Fitting an antibody to a helix and its neighboring loops on a DUF3301 protein

A surface that mixes oily and charged side chains poses an awkward chemical problem. Covering the oily groups is favorable, but any charge or backbone group buried along with them loses its water and needs a new partner. The site here, a helix and nearby loops and strands on a DUF3301 domain-containing protein from Methylococcales, has just such a mixture.

The target sequence: MFNNIVSISLLLLFYWYWQAAQTAKMLALHATKSRCMALELLMLDEYVALSGMGLKRNAAGKWQVCRCYTFEFASIGDERYNGVCTVLGDRVLSITMQPYRIE

The starting antibody Fv, with heavy and light variable domains: VH: QVQLVQSGAEVKKPGASVKLSCKASGYTFTDYGMNWVRQAPGQGLEWIGRILPRYGATSYAQKFQGRATLTADESTSTAYMELSSLRSEDTAVYFCARLKTRDPNSGLKYWGQGTLVTVSS VL: DIQMTQSPSSLSASVGDRVTITCRASQSIEDDLNWYQQKPGKAPKLLIYAADKLESGVPSRFSGSGSGTDFTLTISSLQPEDFATYYCQQGYPDPLTFGQGTKVEIK

All structures and binding effects described here come from computation, not experiment. Antibody residues carry the prefix H: or L: and are numbered sequentially along each chain, while target residues have no prefix. Each variant is built on and compared with the incumbent, the best design so far. At the outset, the model cannot place the antibody on the target with confidence.

What does H:Y32L/H:R102D do? It replaces an aromatic ring in CDR-H1 with leucine and reverses a charge in CDR-H3. Neither original residue has contacts that can be trusted yet.

Result: The variant is inferior by the score. Its placement is also uncertain, so the structure offers no explanation, and neither mutation can be blamed individually.

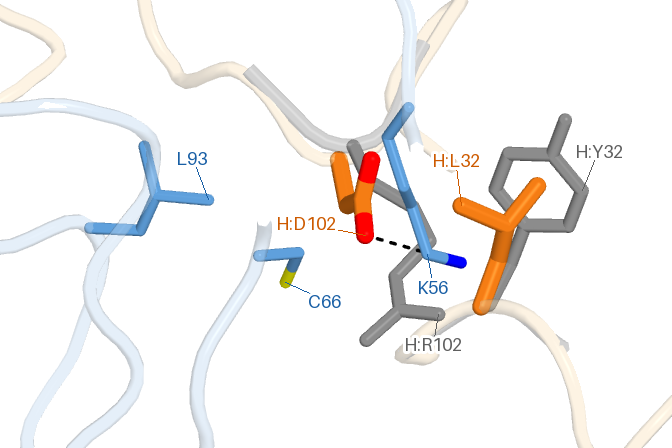
H:Y32L/H:R102D near target K56, C66 and L93, with the old binder laid onto the new pose, old side chains in gray, new ones in orange and target residues in blue. Dashes in these pictures mark polar contacts in a single prediction; some don't hold up in repeat predictions, and the text doesn't count them.

How does H:Y55F/L:D32N fare? It removes a hydroxyl from CDR-H2 and a negative charge from CDR-L1, again at positions with no reliable contacts.

Result: Predicted affinity rises, and both mutations enter the incumbent. The antibody now has a credible pose, in which H:F55 rests against L42, A74 and S75, while L:N32 makes no consistent contact. A plain phenyl ring plausibly suits this largely nonpolar patch, though the two changes share the credit.

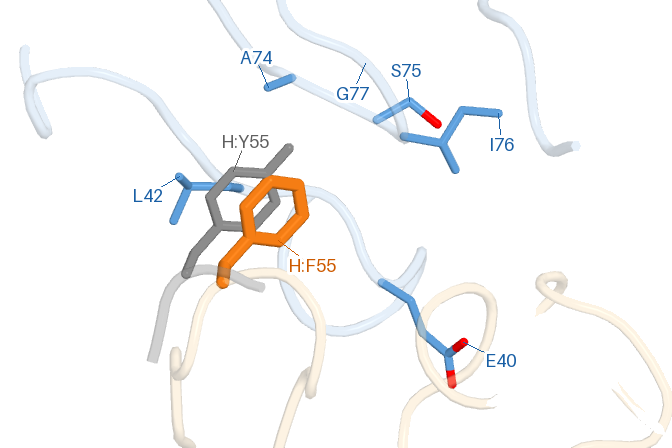
H:Y55F with target E40, L42, A74, S75, I76 and G77.

What happens with H:R50T/H:S59A, which shrinks two CDR-H2 side chains? Both lie against M37 on the target helix, and H:R50 also hydrogen-bonds to its backbone.

Result: Predicted affinity is essentially unchanged, and the incumbent stays. Both new residues still touch M37, but the hydrogen bond is gone. H:R102 gains a salt bridge to E40 while losing its bond to S75, and L:Y92 meets L39 as H:P104 leaves A38. These gains and losses may roughly cancel.

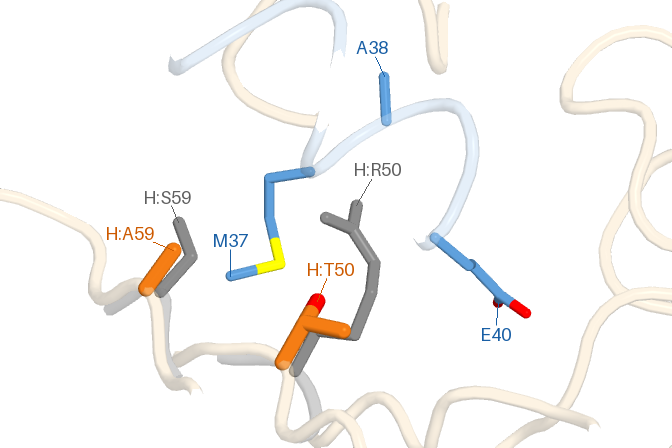
H:R50T/H:S59A with target M37, A38 and E40.

What about H:G33T, which adds a branched side chain in CDR-H1? The glycine uses its backbone to hydrogen-bond with E40.

Result: The mutation is expected to reduce affinity sharply, and the pose becomes unreliable again. A likely reading is that the backbone comes so close to E40 that a side chain has no room.

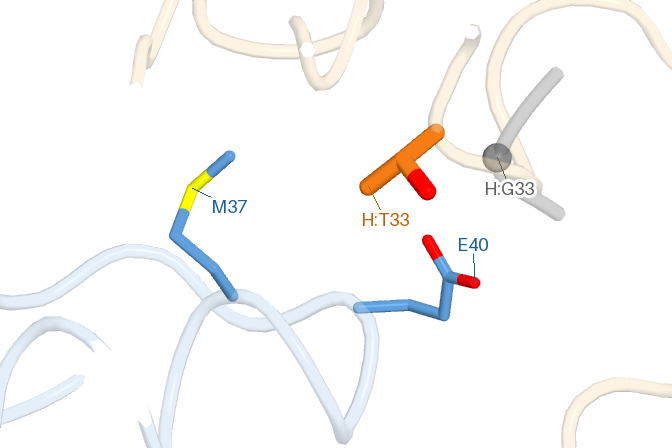
H:G33T with target M37 and E40.

How does H:D31N compare, with an amide replacing an acid in CDR-H1? The aspartate only grazes E40, I76, I102 and E103.

Result: This variant is superior by the score and becomes the incumbent. Asparagine brushes the same residues just as lightly, so contacts do not explain the gain. Removing a negative charge near E40 and E103 may ease repulsion, which acts without close contact.

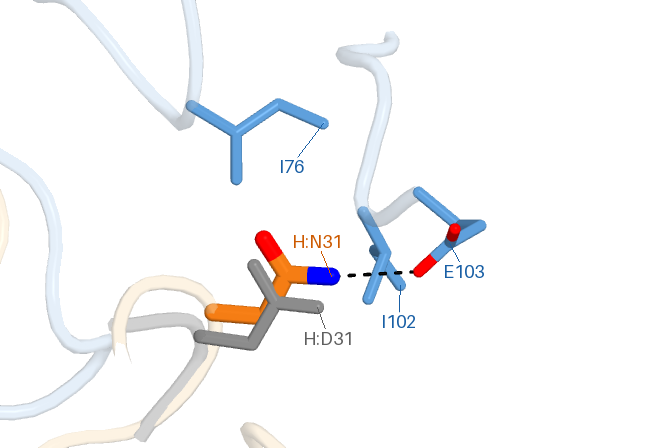
H:D31N with target I76, I102 and E103.

What follows from L:Y92S in CDR-L3? The tyrosine leans against R35 and A38 on the helix.

Result: Predicted affinity falls. Serine loses R35 and hardly reaches A38, and a new contact between H:L99 and E40 does not appear to compensate. The small side chain probably leaves bare some helix surface that a ring can cover.

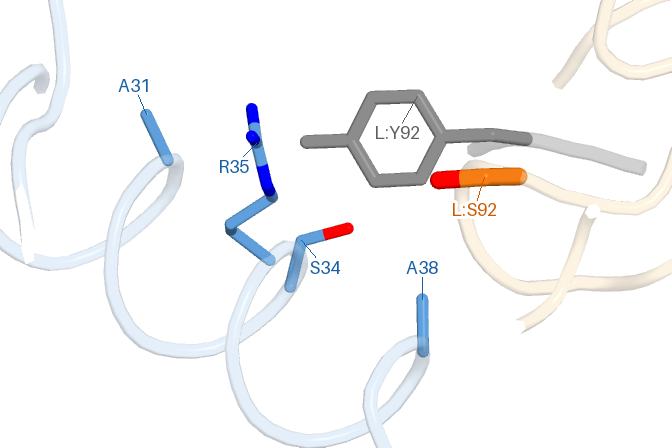
L:Y92S with target A31, S34, R35 and A38.

Next door, what does L:P93L do? This proline has no lasting contact with the target.

Result: A large rise in predicted affinity makes this the new incumbent. Leucine settles against S34 and R35. Although L:Y92 lets go of A38, H:R50 now touches A38 and E40 and forms a salt bridge with the latter. Added nonpolar contact, perhaps helped by freeing the loop from proline's constraint, seems to seat both chains better.

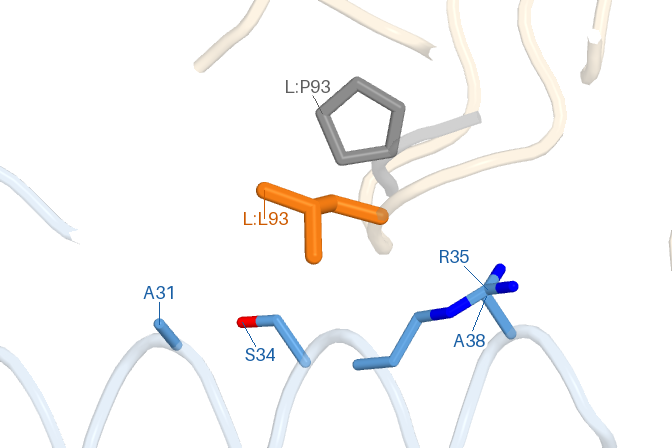
L:P93L with target A31, S34, R35 and A38.

How does H:Y32A/H:F55Y turn out? H:Y32 only skims E40, while H:F55, which here regains its hydroxyl, sits against L42, A74 and S75.

Result: The pair is expected to reduce affinity. H:A32 still skims E40. H:Y55 keeps L42 and hydrogen-bonds to the S75 backbone but loses A74. Packing also disappears between H:R50 and E40, and between H:R102 and both E40 and I102. This fits a preference for phenylalanine at H:55, but the missing ring at H:32 could also be responsible.

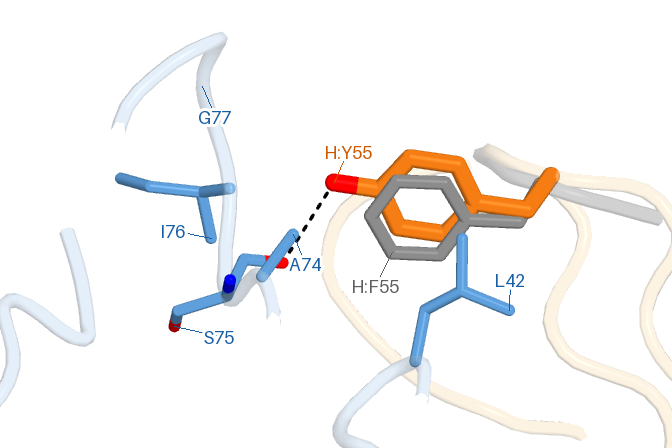
H:F55Y with target L42, A74, S75, I76 and G77.

What is the effect of H:R50W? By now this arginine touches M37, A38 and E40, bonds to the M37 backbone and pairs with the charge of E40.

Result: Predicted affinity drops steeply. Tryptophan keeps the backbone bond and touches M37 and E40, but cannot form the salt bridge. H:L52 and H:A57 lose M37 and H:F55 loses A74, despite new contacts from CDR-H3 and CDR-L3. Since threonine was tolerated in a paired change before this bridge formed, the damage may reflect rigid bulk as well as lost charge.

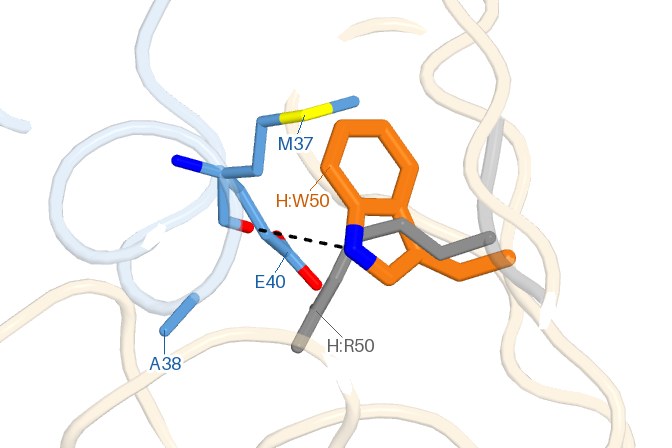
H:R50W with target M37, A38 and E40.

How does the same large ring fare in L:L93W? The leucine it replaces covers S34 and R35.

Result: The score is about level, so leucine stays. Tryptophan keeps those contacts and extends to A31 and I95. There seems to be room here, but touching more of the target brings no clear predicted benefit.

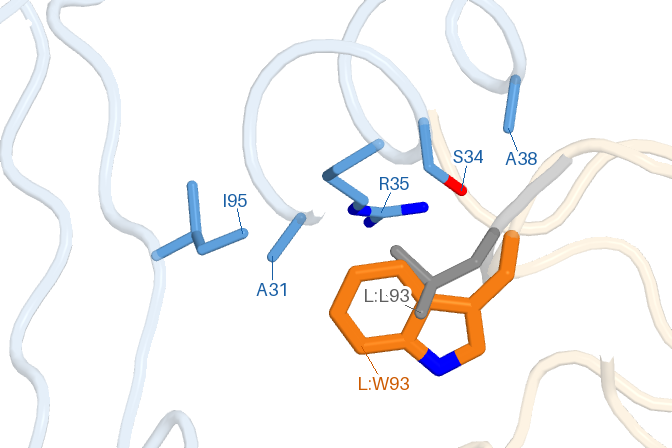
L:L93W with target A31, S34, R35, A38 and I95.

And what of L:L93K, which sets a positive charge where leucine meets S34 and R35?

Result: Lysine is inferior by the score. It keeps S34 but loses R35, while H:R50 loses its packing with M37 and A38 and its salt bridge to E40. Repulsion between the lysine and R35 is a plausible cause, with effects reaching the heavy chain.

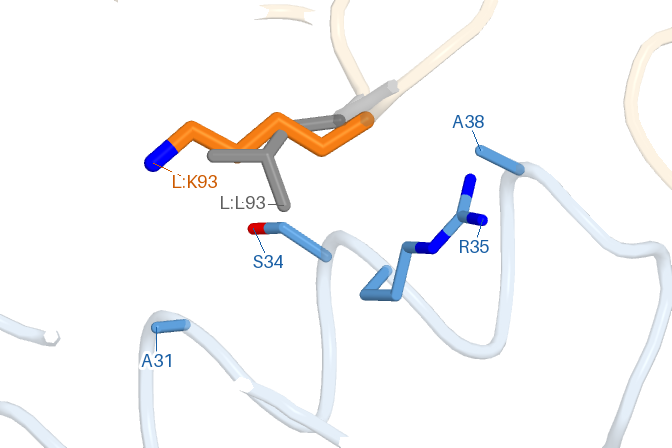
L:L93K with target A31, S34, R35 and A38.

What comes of H:L52W/L:L93I? The CDR-H2 leucine nestles against M37 and E40, and the CDR-L3 leucine against S34 and R35.

Result: Together they are expected to reduce affinity greatly. L:I93 preserves the leucine's contacts, whereas H:W52 trades M37 for L41 while keeping E40. H:R50 again loses its salt bridge and its packing with M37 and A38. Crowding by tryptophan is the likelier cause, although neither mutation is tested alone.

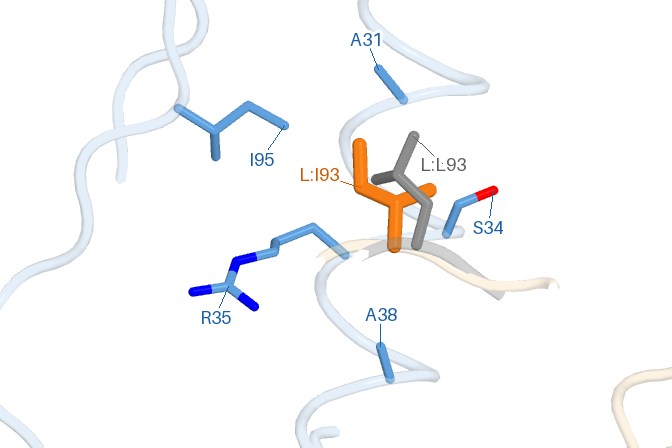
L:L93I with target A31, S34, R35, A38 and I95.

What does H:G33N do, putting a polar amide where the glycine backbone bonds to E40?

Result: The variant is far inferior by the score. Asparagine bonds to the M37 backbone instead, and the pose shifts. H:L52 reaches L41, H:T58 reaches K33 and H:P104 reaches A38, but H:R50 loses both E40 and its bond to M37. As with threonine, the inference is that a side chain here disrupts a close fit.

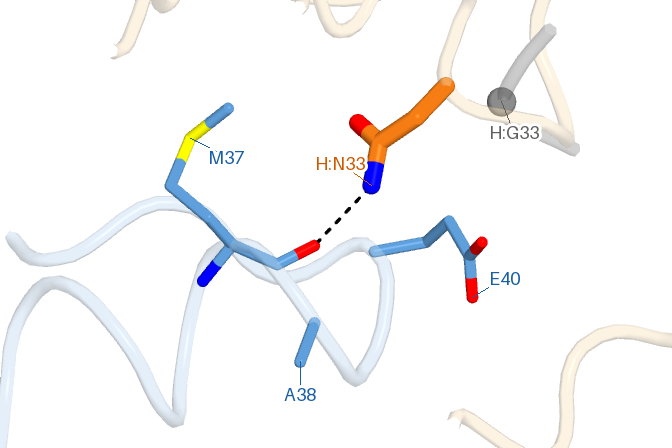
H:G33N with target M37, A38 and E40.

How does L:Y92H compare? The tyrosine now lies along R35 and hydrogen-bonds to it through its own backbone.

Result: Predicted affinity holds about steady, and tyrosine is retained. Histidine preserves both interactions. Taken with the serine variant, this suggests that a ring matters here more than the tyrosine hydroxyl does.

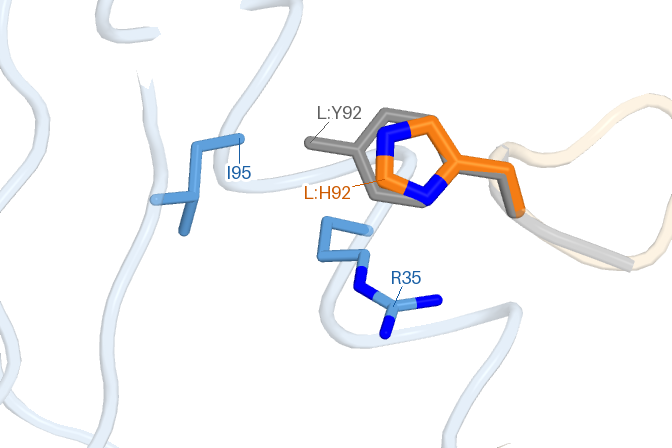
L:Y92H with target R35 and I95.

What happens with L:D94Y in CDR-L3? The aspartate touches M37 and A38, and its backbone hydrogen-bonds with S34.

Result: Predicted affinity falls heavily. Tyrosine still touches M37 and A38, and H:P104 gains A38, but the S34 bonds vanish, as do the contacts of H:R50 with A38 and E40, salt bridge included. Because the S34 bonds come from the backbone, the larger side chain probably displaces the loop. Losing the charge may also matter.

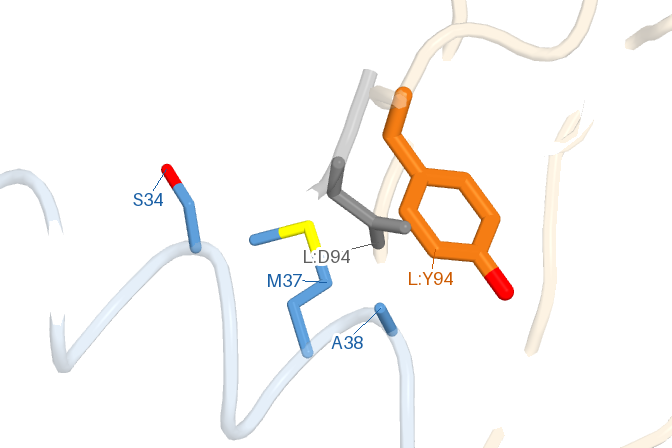
L:D94Y with target S34, M37 and A38.

The best design overall carries H:D31N/H:Y55F/L:D32N/L:P93L. It is far superior to the start by the score, and its interface is modelled with confidence.

The final sequence: VH: QVQLVQSGAEVKKPGASVKLSCKASGYTFTNYGMNWVRQAPGQGLEWIGRILPRFGATSYAQKFQGRATLTADESTSTAYMELSSLRSEDTAVYFCARLKTRDPNSGLKYWGQGTLVTVSS VL: DIQMTQSPSSLSASVGDRVTITCRASQSIEDNLNWYQQKPGKAPKLLIYAADKLESGVPSRFSGSGSGTDFTLTISSLQPEDFATYYCQQGYLDPLTFGQGTKVEIK

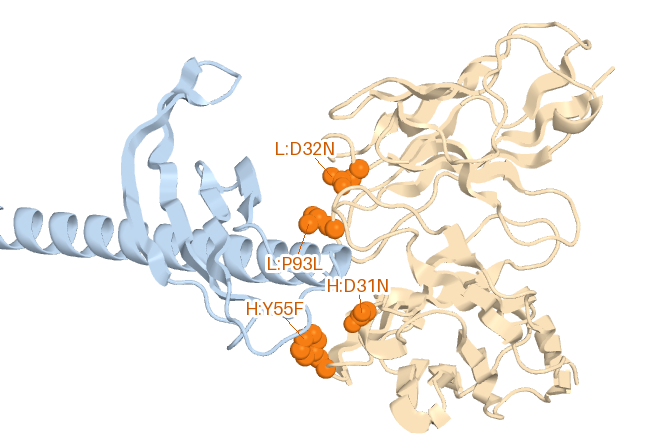
The whole final complex, with the target in pale blue, the binder in pale orange and side chains that differ from the start as orange spheres.

The predictions favor a binder that fits closely around M37 and E40. Glycine at H:33 offers its backbone to E40, the arginines at H:50 and H:102 pair with that charge, and H:L52, H:A57 and H:S59 help enclose M37. Nearby, they favor phenylalanine at H:55 against L42 and A74, though it was never changed alone, and neutral asparagine over aspartate at H:31. H:R54, H:L99 and H:P104 add contacts with I76, E40 and L39 respectively, but their importance is untested.

Along the helix, the predictions favor a ring at L:92 against R35, a sizeable nonpolar side chain at L:93 over S34 and R35, and aspartate at L:94 with its backbone bonded to S34. They argue against adding a side chain at H:33, placing lysine beside R35, or putting large rings at H:50, L:94 and probably H:52. Extra bulk looks tolerable at L:93, but around M37 and E40 it tends to cost more than its new contacts return.